Biochemist: The target is a bacterial DUF86 domain-containing protein, with this sequence: MYKRKASERLLQELIEAAIDINTHIIVQTGNMAPDDYFESFIDAGRLNIISMEFAEKLAPSAGLRNRLVHEYDSLEHEMVLTFARMAQGLYPLYVKAIEDYLTGSSK

The starting nanobody, numbered sequentially along its chain, is: QVQLVESGGGLVQPRGSLRLSCAASGFTFRLAFMSWYRQAPGKEREMVSTIDPDGTYANYSDSVKGRFTISRDNAKNTVYLHMNSLKPEDTAVYYCNAIDKNSRPWGQGTQVTVSS

Structure prediction before any mutation:
Amino acid sequence: MYKRKASERLLQELIEAAIDINTHIIVQTGNMAPDDYFESFIDAGRLNIISMEFAEKLAPSAGLRNRLVHEYDSLEHEMVLTFARMAQGLYPLYVKAIEDYLTGSSK
Amino acid sequence: QVQLVESGGGLVQPRGSLRLSCAASGFTFRLAFMSWYRQAPGKEREMVSTIDPDGTYANYSDSVKGRFTISRDNAKNTVYLHMNSLKPEDTAVYYCNAIDKNSRPWGQGTQVTVSS
């Protein structure tokens, strides 16, 4: 309960932070806010904030976040571990991609 | 309409092998987490294995680790469970499950029976 709940909360916070960044950039560039969390990643790909291929790797995070928020019981330990491994591989690359976008757009 | 259709179950002797398949339609399969669950008579449904959308990361319950392998083929919209070294305790209905954008669909299940 304690360790698993803390890990789930950190994963949820990570996903939500990325969604907030996506939405902020999308709106700042004159576009409509995304329809939902999943679409925030897809819209970021459509607008070339990140590549579309990468957007599609990240968007499943929103499906998992919806389960964390909407289900009474926590996700199974195996599912949380699978997502944590995926996040360790993808989210540092997401931060890099956002940083590159922001640095490039300042010119 | 979302569908998950399991196949490949059957009667097998202990230490035998089976491959289960789950064919998916009605959602973007390559963007979904896929899992196998099982339920024996009179017991709670339990997770067996799960795999991330592109097939890079997988996890297993302790009871099947080292004996079962999950894999997926996104070109065929299909997830597999390769079951080796089967034991009577593996007897159950096996269910395929997905987490997609806004839903968590389930298949109808396939029976696996391991008897000596």

Structural biologist: All the structures and binding effects here are computed, and only experiments could confirm them.

Biochemist: What happens when the nanobody's CDR3 takes I99L and K101F together?

Structural biologist: Ile99 sits against the target's Gly63, Leu64, Arg67 and Met79, while Lys101 forms salt bridges with its Asp36 and Glu39 and leans on Phe38. The pair is predicted to be tolerated, without a gain, so the start remains the working design. Leu99 keeps only Leu64 and Arg67, and Phe101 lies against Asp36, Phe38 and Ala62. New packing may offset the lost salt bridges.

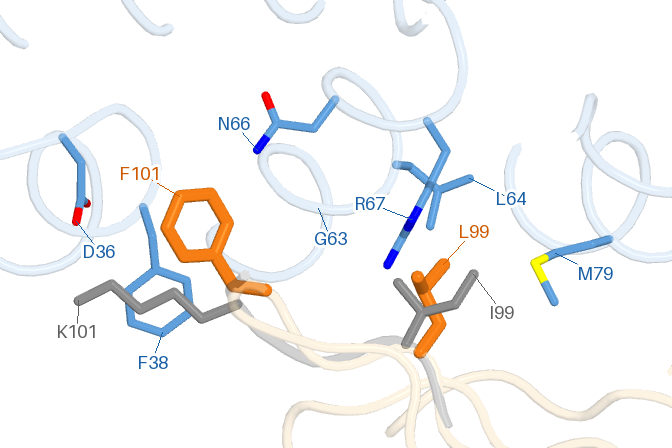
I99L and K101F near the target's Asp36, Phe38, Leu64 and Arg67, with old side chains gray, new ones orange and target residues blue. In every panel, a dashed line is a polar contact in that particular model; the text counts only contacts that most of the models share.

Biochemist: What about R30L, in CDR1?

Structural biologist: Arg30 makes a salt bridge with the target's Glu56. The mutation is predicted to diminish binding and is dropped. Leu30 finds no lasting contact, probably because a shorter, uncharged side chain has little to offer a carboxylate.

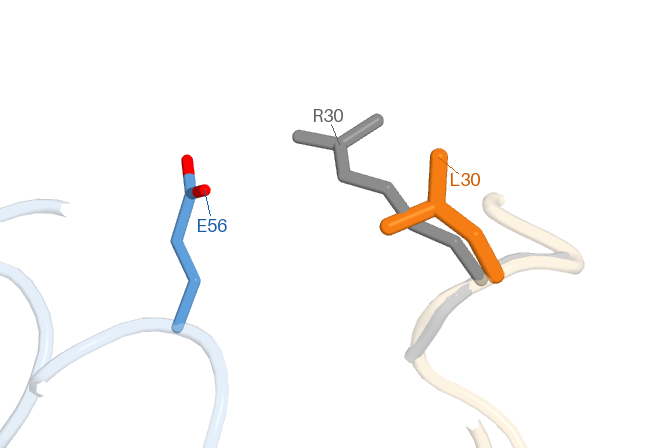
R30L beside the target's Glu56.

Biochemist: And D52N, in CDR2?

Structural biologist: Asp52 only grazes the target's Thr82 and Met86. Predicted binding stays about level, so aspartate remains. Asn52 is just as peripheral, suggesting that the negative charge matters little here.

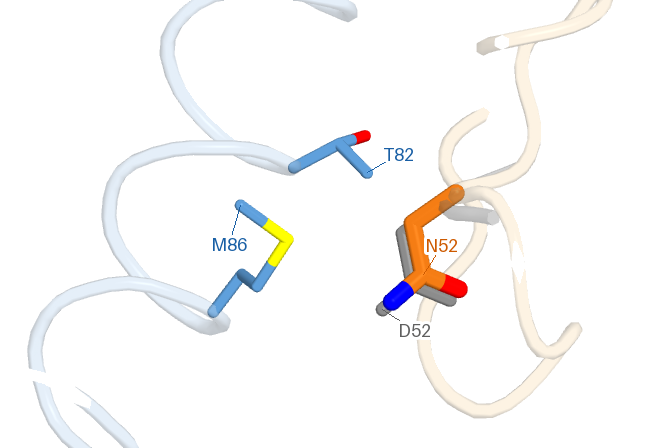
D52N near the target's Thr82 and Met86.

Biochemist: How does K101W fare?

Structural biologist: It replaces the lysine that pairs with the target's Asp36 and Glu39 and touches Phe38. This is expected to reduce affinity sharply, and we keep lysine. No reliable pose emerges, so I can't describe new contacts. Since the mutant carrying phenylalanine here holds its ground, the indole's bulk is a likelier cause than the lost charge.

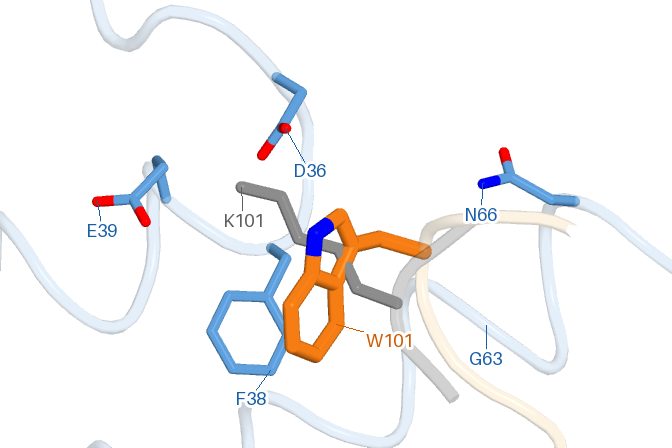
K101W with the target's Asp36, Phe38 and Glu39.

Biochemist: Suppose we combine I99A and R104K in CDR3?

Structural biologist: Ile99 covers the target's Gly63, Leu64, Arg67 and Met79, and Arg104 makes salt bridges to Glu71 and Glu76. This mutant badly underperforms in silico and is discarded. Its placement on the target is too uncertain to interpret. Alanine removes hydrophobic surface, and lysine lacks arginine's broad hydrogen-bonding group, but either or both could be responsible.

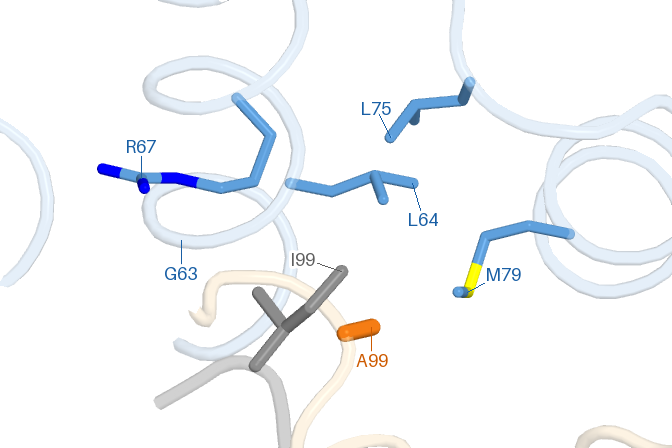
I99A, with the mutant laid onto the earlier design's pose, near the target's Leu64, Arg67 and Met79.

Biochemist: What does L31F do in CDR1?

Structural biologist: Leu31 rests against the target's Phe38, Glu56 and Pro60. The mutation is predicted to boost binding, and it enters the working design. Phe31 touches the same residues, but a broad ring probably fits better against the aromatic Phe38 and the nonpolar ring of Pro60. Elsewhere, the binder's Asn59 gains a hydrogen bond to the target's Arg85.

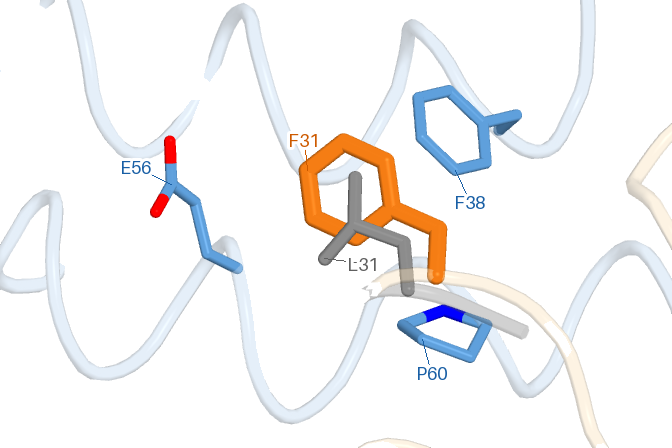
L31F among the target's Phe38, Glu56 and Pro60.

Biochemist: What comes of T50Y with N59E, both in CDR2?

Structural biologist: Thr50 contacts the target's Glu78, Met79 and Thr82. Asn59 lies against Glu78 and Leu81 and hydrogen-bonds to Thr82 and Arg85. Together the mutations are predicted to be severely damaging, so neither stays. The binder shifts, with Tyr50 against Met79 and Phe83, Glu59 hardly reaching Thr82, and the CDR2 contacts to Arg85 gone. Tyrosine may be too large, or glutamate may be repelled by Glu78; this mutant can't separate the two.

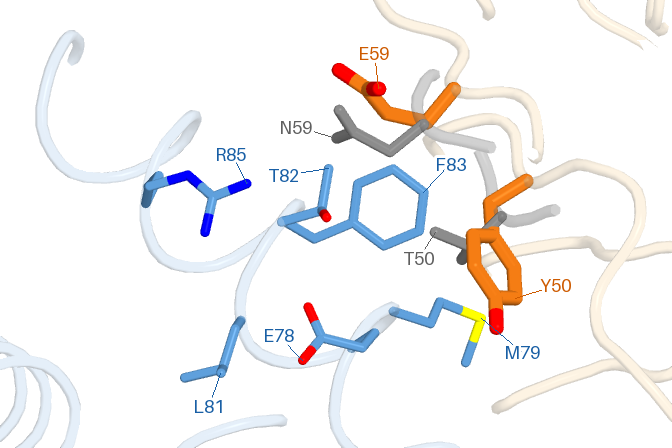
T50Y and N59E beside the target's Glu78, Met79, Thr82 and Arg85.

Biochemist: How about F31D?

Structural biologist: Phe31 occupies the patch formed by the target's Phe38, Glu56 and Pro60. Expected affinity falls steeply, and phenylalanine stays. Asp31 retains only Phe38. The likely cost is losing the ring's packing while bringing a negative charge close to Glu56.

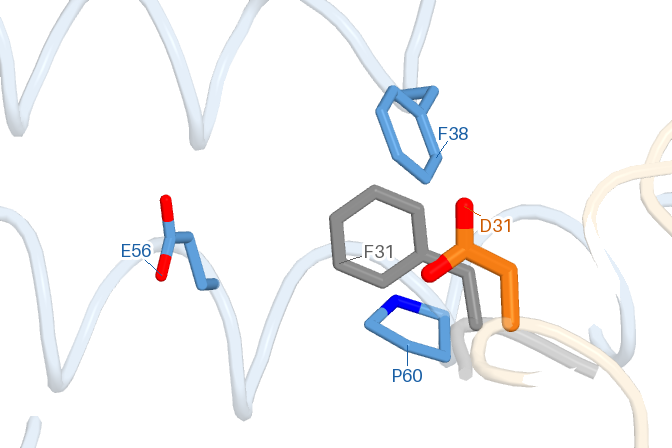
F31D with the target's Phe38, Glu56 and Pro60.

Biochemist: And A58R in CDR2, paired with I99L?

Structural biologist: Ala58 hydrogen-bonds through its backbone to the target's Arg85, and Ile99 currently touches Leu64, Arg67 and Met79. The pair is predicted to be tolerated but no better, so the working design is unchanged. Arg58 keeps the backbone bond, which needs no particular side chain. Leu99 holds Arg67 and Met79 but loses Leu64, and seems a passable substitute for isoleucine.

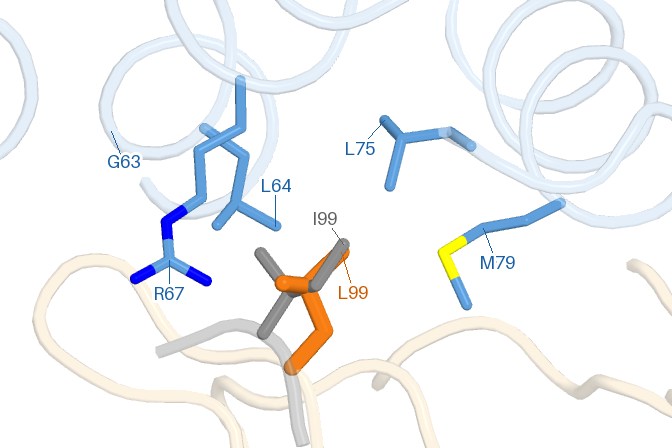
I99L near the target's Leu64, Arg67 and Met79.

Biochemist: Where does T50P take us?

Structural biologist: Thr50 sits against the target's Glu78, Met79 and Thr82. Proline is expected to enhance affinity, and it joins Phe31 in the working design. Pro50 keeps Glu78 and Met79, and the binder's Lys101 regains a salt bridge to Asp36, although Asn59 loses its hydrogen bonds to Thr82 and Arg85. The contacts don't clearly explain the gain. A compact, nonpolar ring may suit Met79, or it may stiffen the start of CDR2.

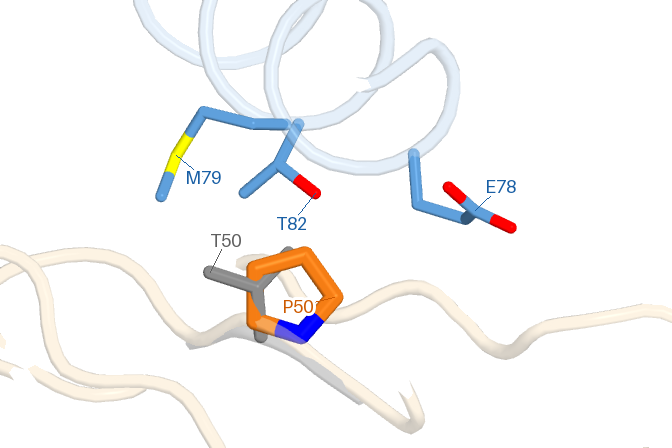
T50P against the target's Glu78, Met79 and Thr82.

Biochemist: What is the effect of Y57I, also in CDR2?

Structural biologist: Tyr57 lies across the target's Arg85 and Met86. The mutant performs about equally in silico, so it isn't adopted. Ile57 covers both residues and adds Thr82, which suggests that neither the aromatic ring nor its hydroxyl is needed.

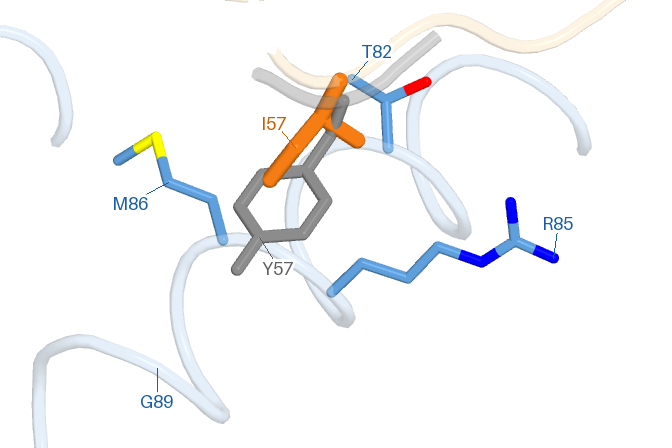
Y57I beside the target's Thr82, Arg85 and Met86.

Biochemist: And its neighbor, with A58S?

Structural biologist: In the present working design, Ala58 merely brushes the target's Thr82 and Arg85. Serine is predicted to be tolerated, with no advantage, and alanine remains. Ser58 makes a backbone hydrogen bond to Arg85. As with arginine at this position, the side chain seems to contribute little.

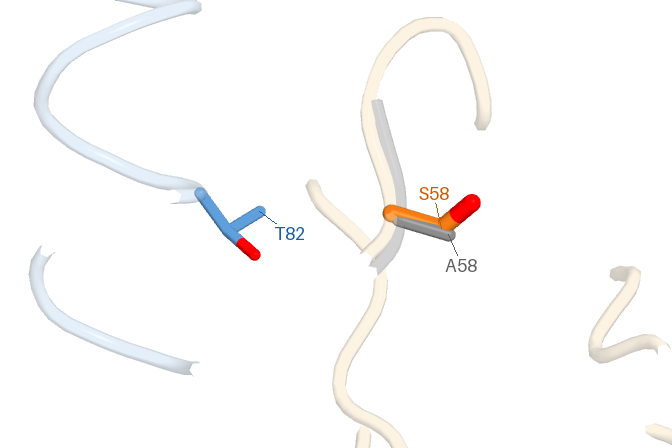
A58S near the target's Thr82.

Biochemist: What does F31K do?

Structural biologist: It replaces the ring that contacts the target's Phe38, Glu56 and Pro60. The mutation is predicted to diminish binding greatly and is rejected. The nanobody adopts a different pose, in which the backbone of Lys31 hydrogen-bonds to Arg67. Both charges fare poorly at this position, so I infer that the patch wants hydrophobic packing, despite the nearby Glu56.

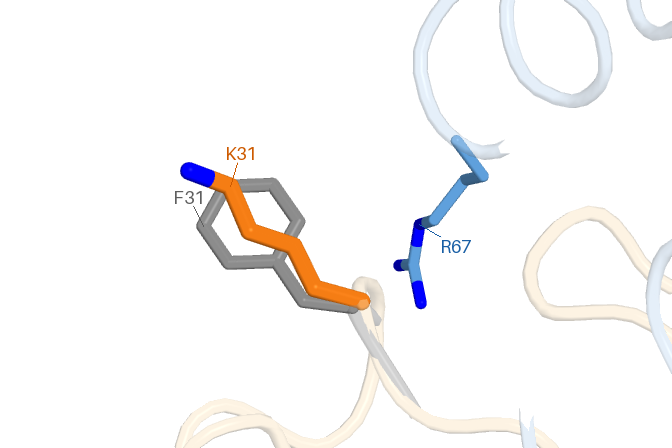
F31K and the target's Arg67, with the old binder laid onto the new pose.

Biochemist: How does D100E, in CDR3, compare?

Structural biologist: Asp100 has only a glancing contact with the target's Gly63. Expected affinity is essentially unchanged, and we keep aspartate. Glu100 is similarly remote, so the extra methylene probably has nothing to engage. The binder's Lys101 loses a backbone hydrogen bond to Asn66, at no evident cost.

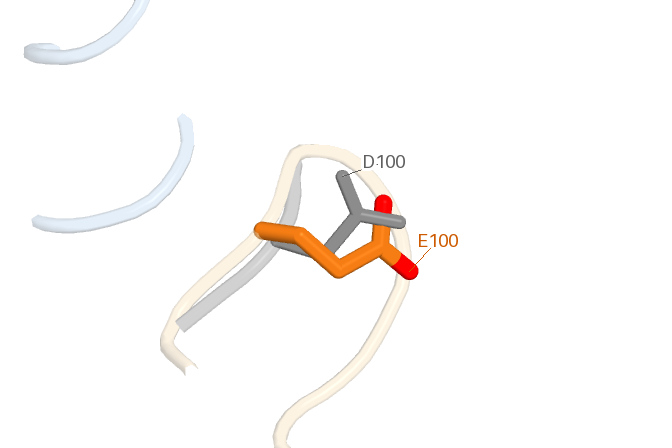
D100E, with no target residue close enough to be drawn.

Biochemist: What about Y57G together with K101R?

Structural biologist: Tyr57 covers the target's Arg85 and Met86. Lys101 pairs with Asp36 and Glu39, touches Phe38 and bonds through its backbone to Asn66. This mutant outperforms the working design in silico, so both mutations are carried forward. Gly57 just skims Thr82, Arg101 keeps all the lysine's contacts, and the binder's Asn59 recovers its hydrogen bond to Thr82. Glycine might let CDR2 settle, or arginine might span the two carboxylates better, but neither can be credited alone.

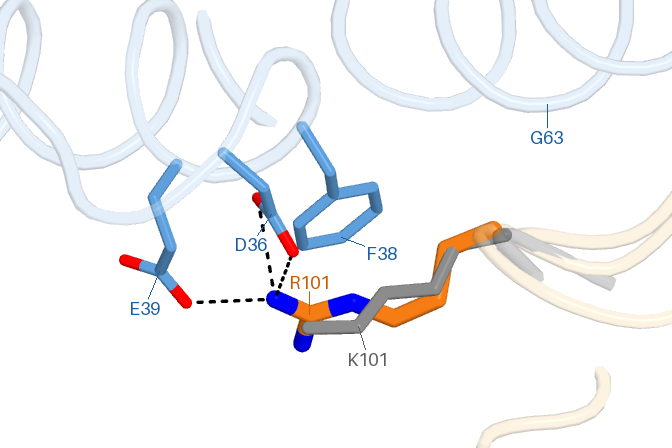
K101R with the target's Asp36, Phe38 and Glu39.

Biochemist: What happens with R101S?

Structural biologist: Arg101 makes salt bridges to the target's Asp36 and Glu39, alongside its contacts with Phe38 and Asn66. The change is predicted to be tolerated, though without benefit, so arginine stays. Ser101 loses both salt bridges but still touches Phe38 and keeps the backbone bond to Asn66. Those charge pairs apparently add little, perhaps because water competes for them.

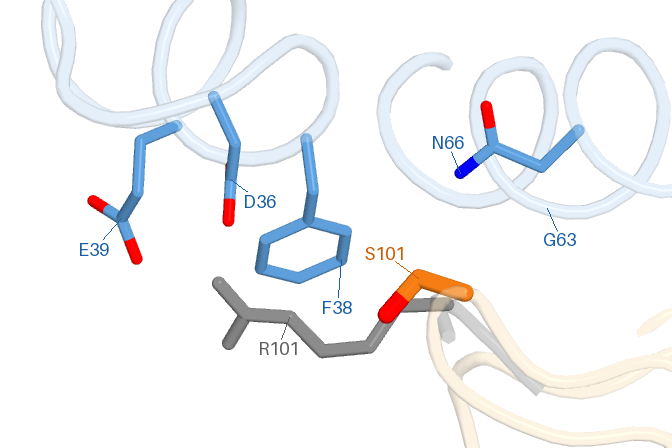
R101S near the target's Asp36, Phe38, Glu39 and Asn66.

Biochemist: And D52S combined with R101G?

Structural biologist: Asp52 sits at the fringe of the target's Thr82 and Met86, while Arg101 engages Asp36, Glu39, Phe38 and Asn66. The pair is expected to reduce affinity and is left out. Ser52 scarcely meets Thr82, and Gly101 only brushes Gly63 and Asn66. Unlike serine, glycine gives up the Phe38 contact and may loosen the loop. That is a plausible cause, though D52S could contribute.

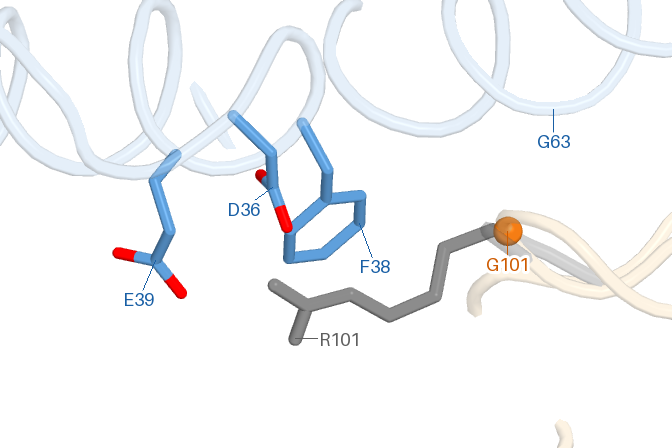
R101G with the target's Asp36, Phe38, Glu39 and Gly63.

Biochemist: So which design is best overall?

Structural biologist: The one carrying L31F, T50P, Y57G and K101R. It has a confidently modelled interface and far outperforms the start in silico. Its sequence is: QVQLVESGGGLVQPRGSLRLSCAASGFTFRFAFMSWYRQAPGKEREMVSPIDPDGTGANYSDSVKGRFTISRDNAKNTVYLHMNSLKPEDTAVYYCNAIDRNSRPWGQGTQVTVSS

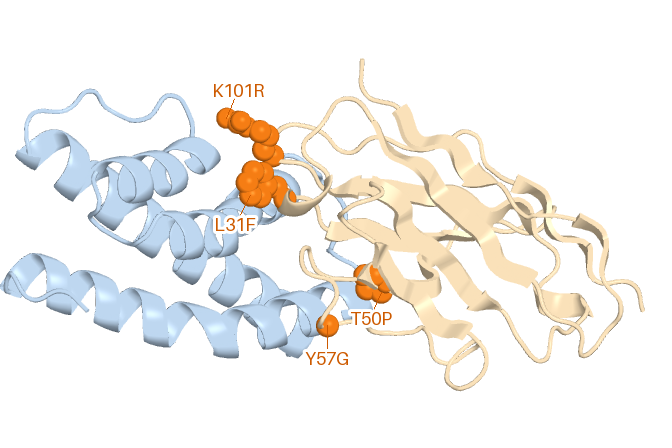
The final complex, with the target pale blue, the binder pale orange and side chains that differ from the start as orange spheres.

Biochemist: What does this target want from a binder?

Structural biologist: The predictions favor hydrophobic packing on its helices, flanked by polar contacts. In CDR1, they favor an aromatic ring at position 31 against the target's Phe38 and Pro60, and arginine at 30 to pair with Glu56. At binder position 50, a compact proline suits Glu78 and Met79. At 99, isoleucine or leucine can lie against the helix bearing Leu64 and Arg67. Position 101 accepts varied side chains, and the tolerated ones all touch Phe38.

The binder's Phe33 also rests on the target's Pro60, Met79, Phe83 and Met86, and its framework Tyr37 and Met47 meet Glu76, though none is varied here. Asn59 bonds to the target's Thr82 and Arg104 to its Glu71, but their individual worth is unresolved. Binder positions 52, 57, 58 and 100 look more forgiving.

The predictions argue against either charge at 31, leucine at 30 and tryptophan at 101. They also disfavor T50Y with N59E, I99A with R104K, and D52S with R101G, although in each pair the blame can't be pinned on one mutation.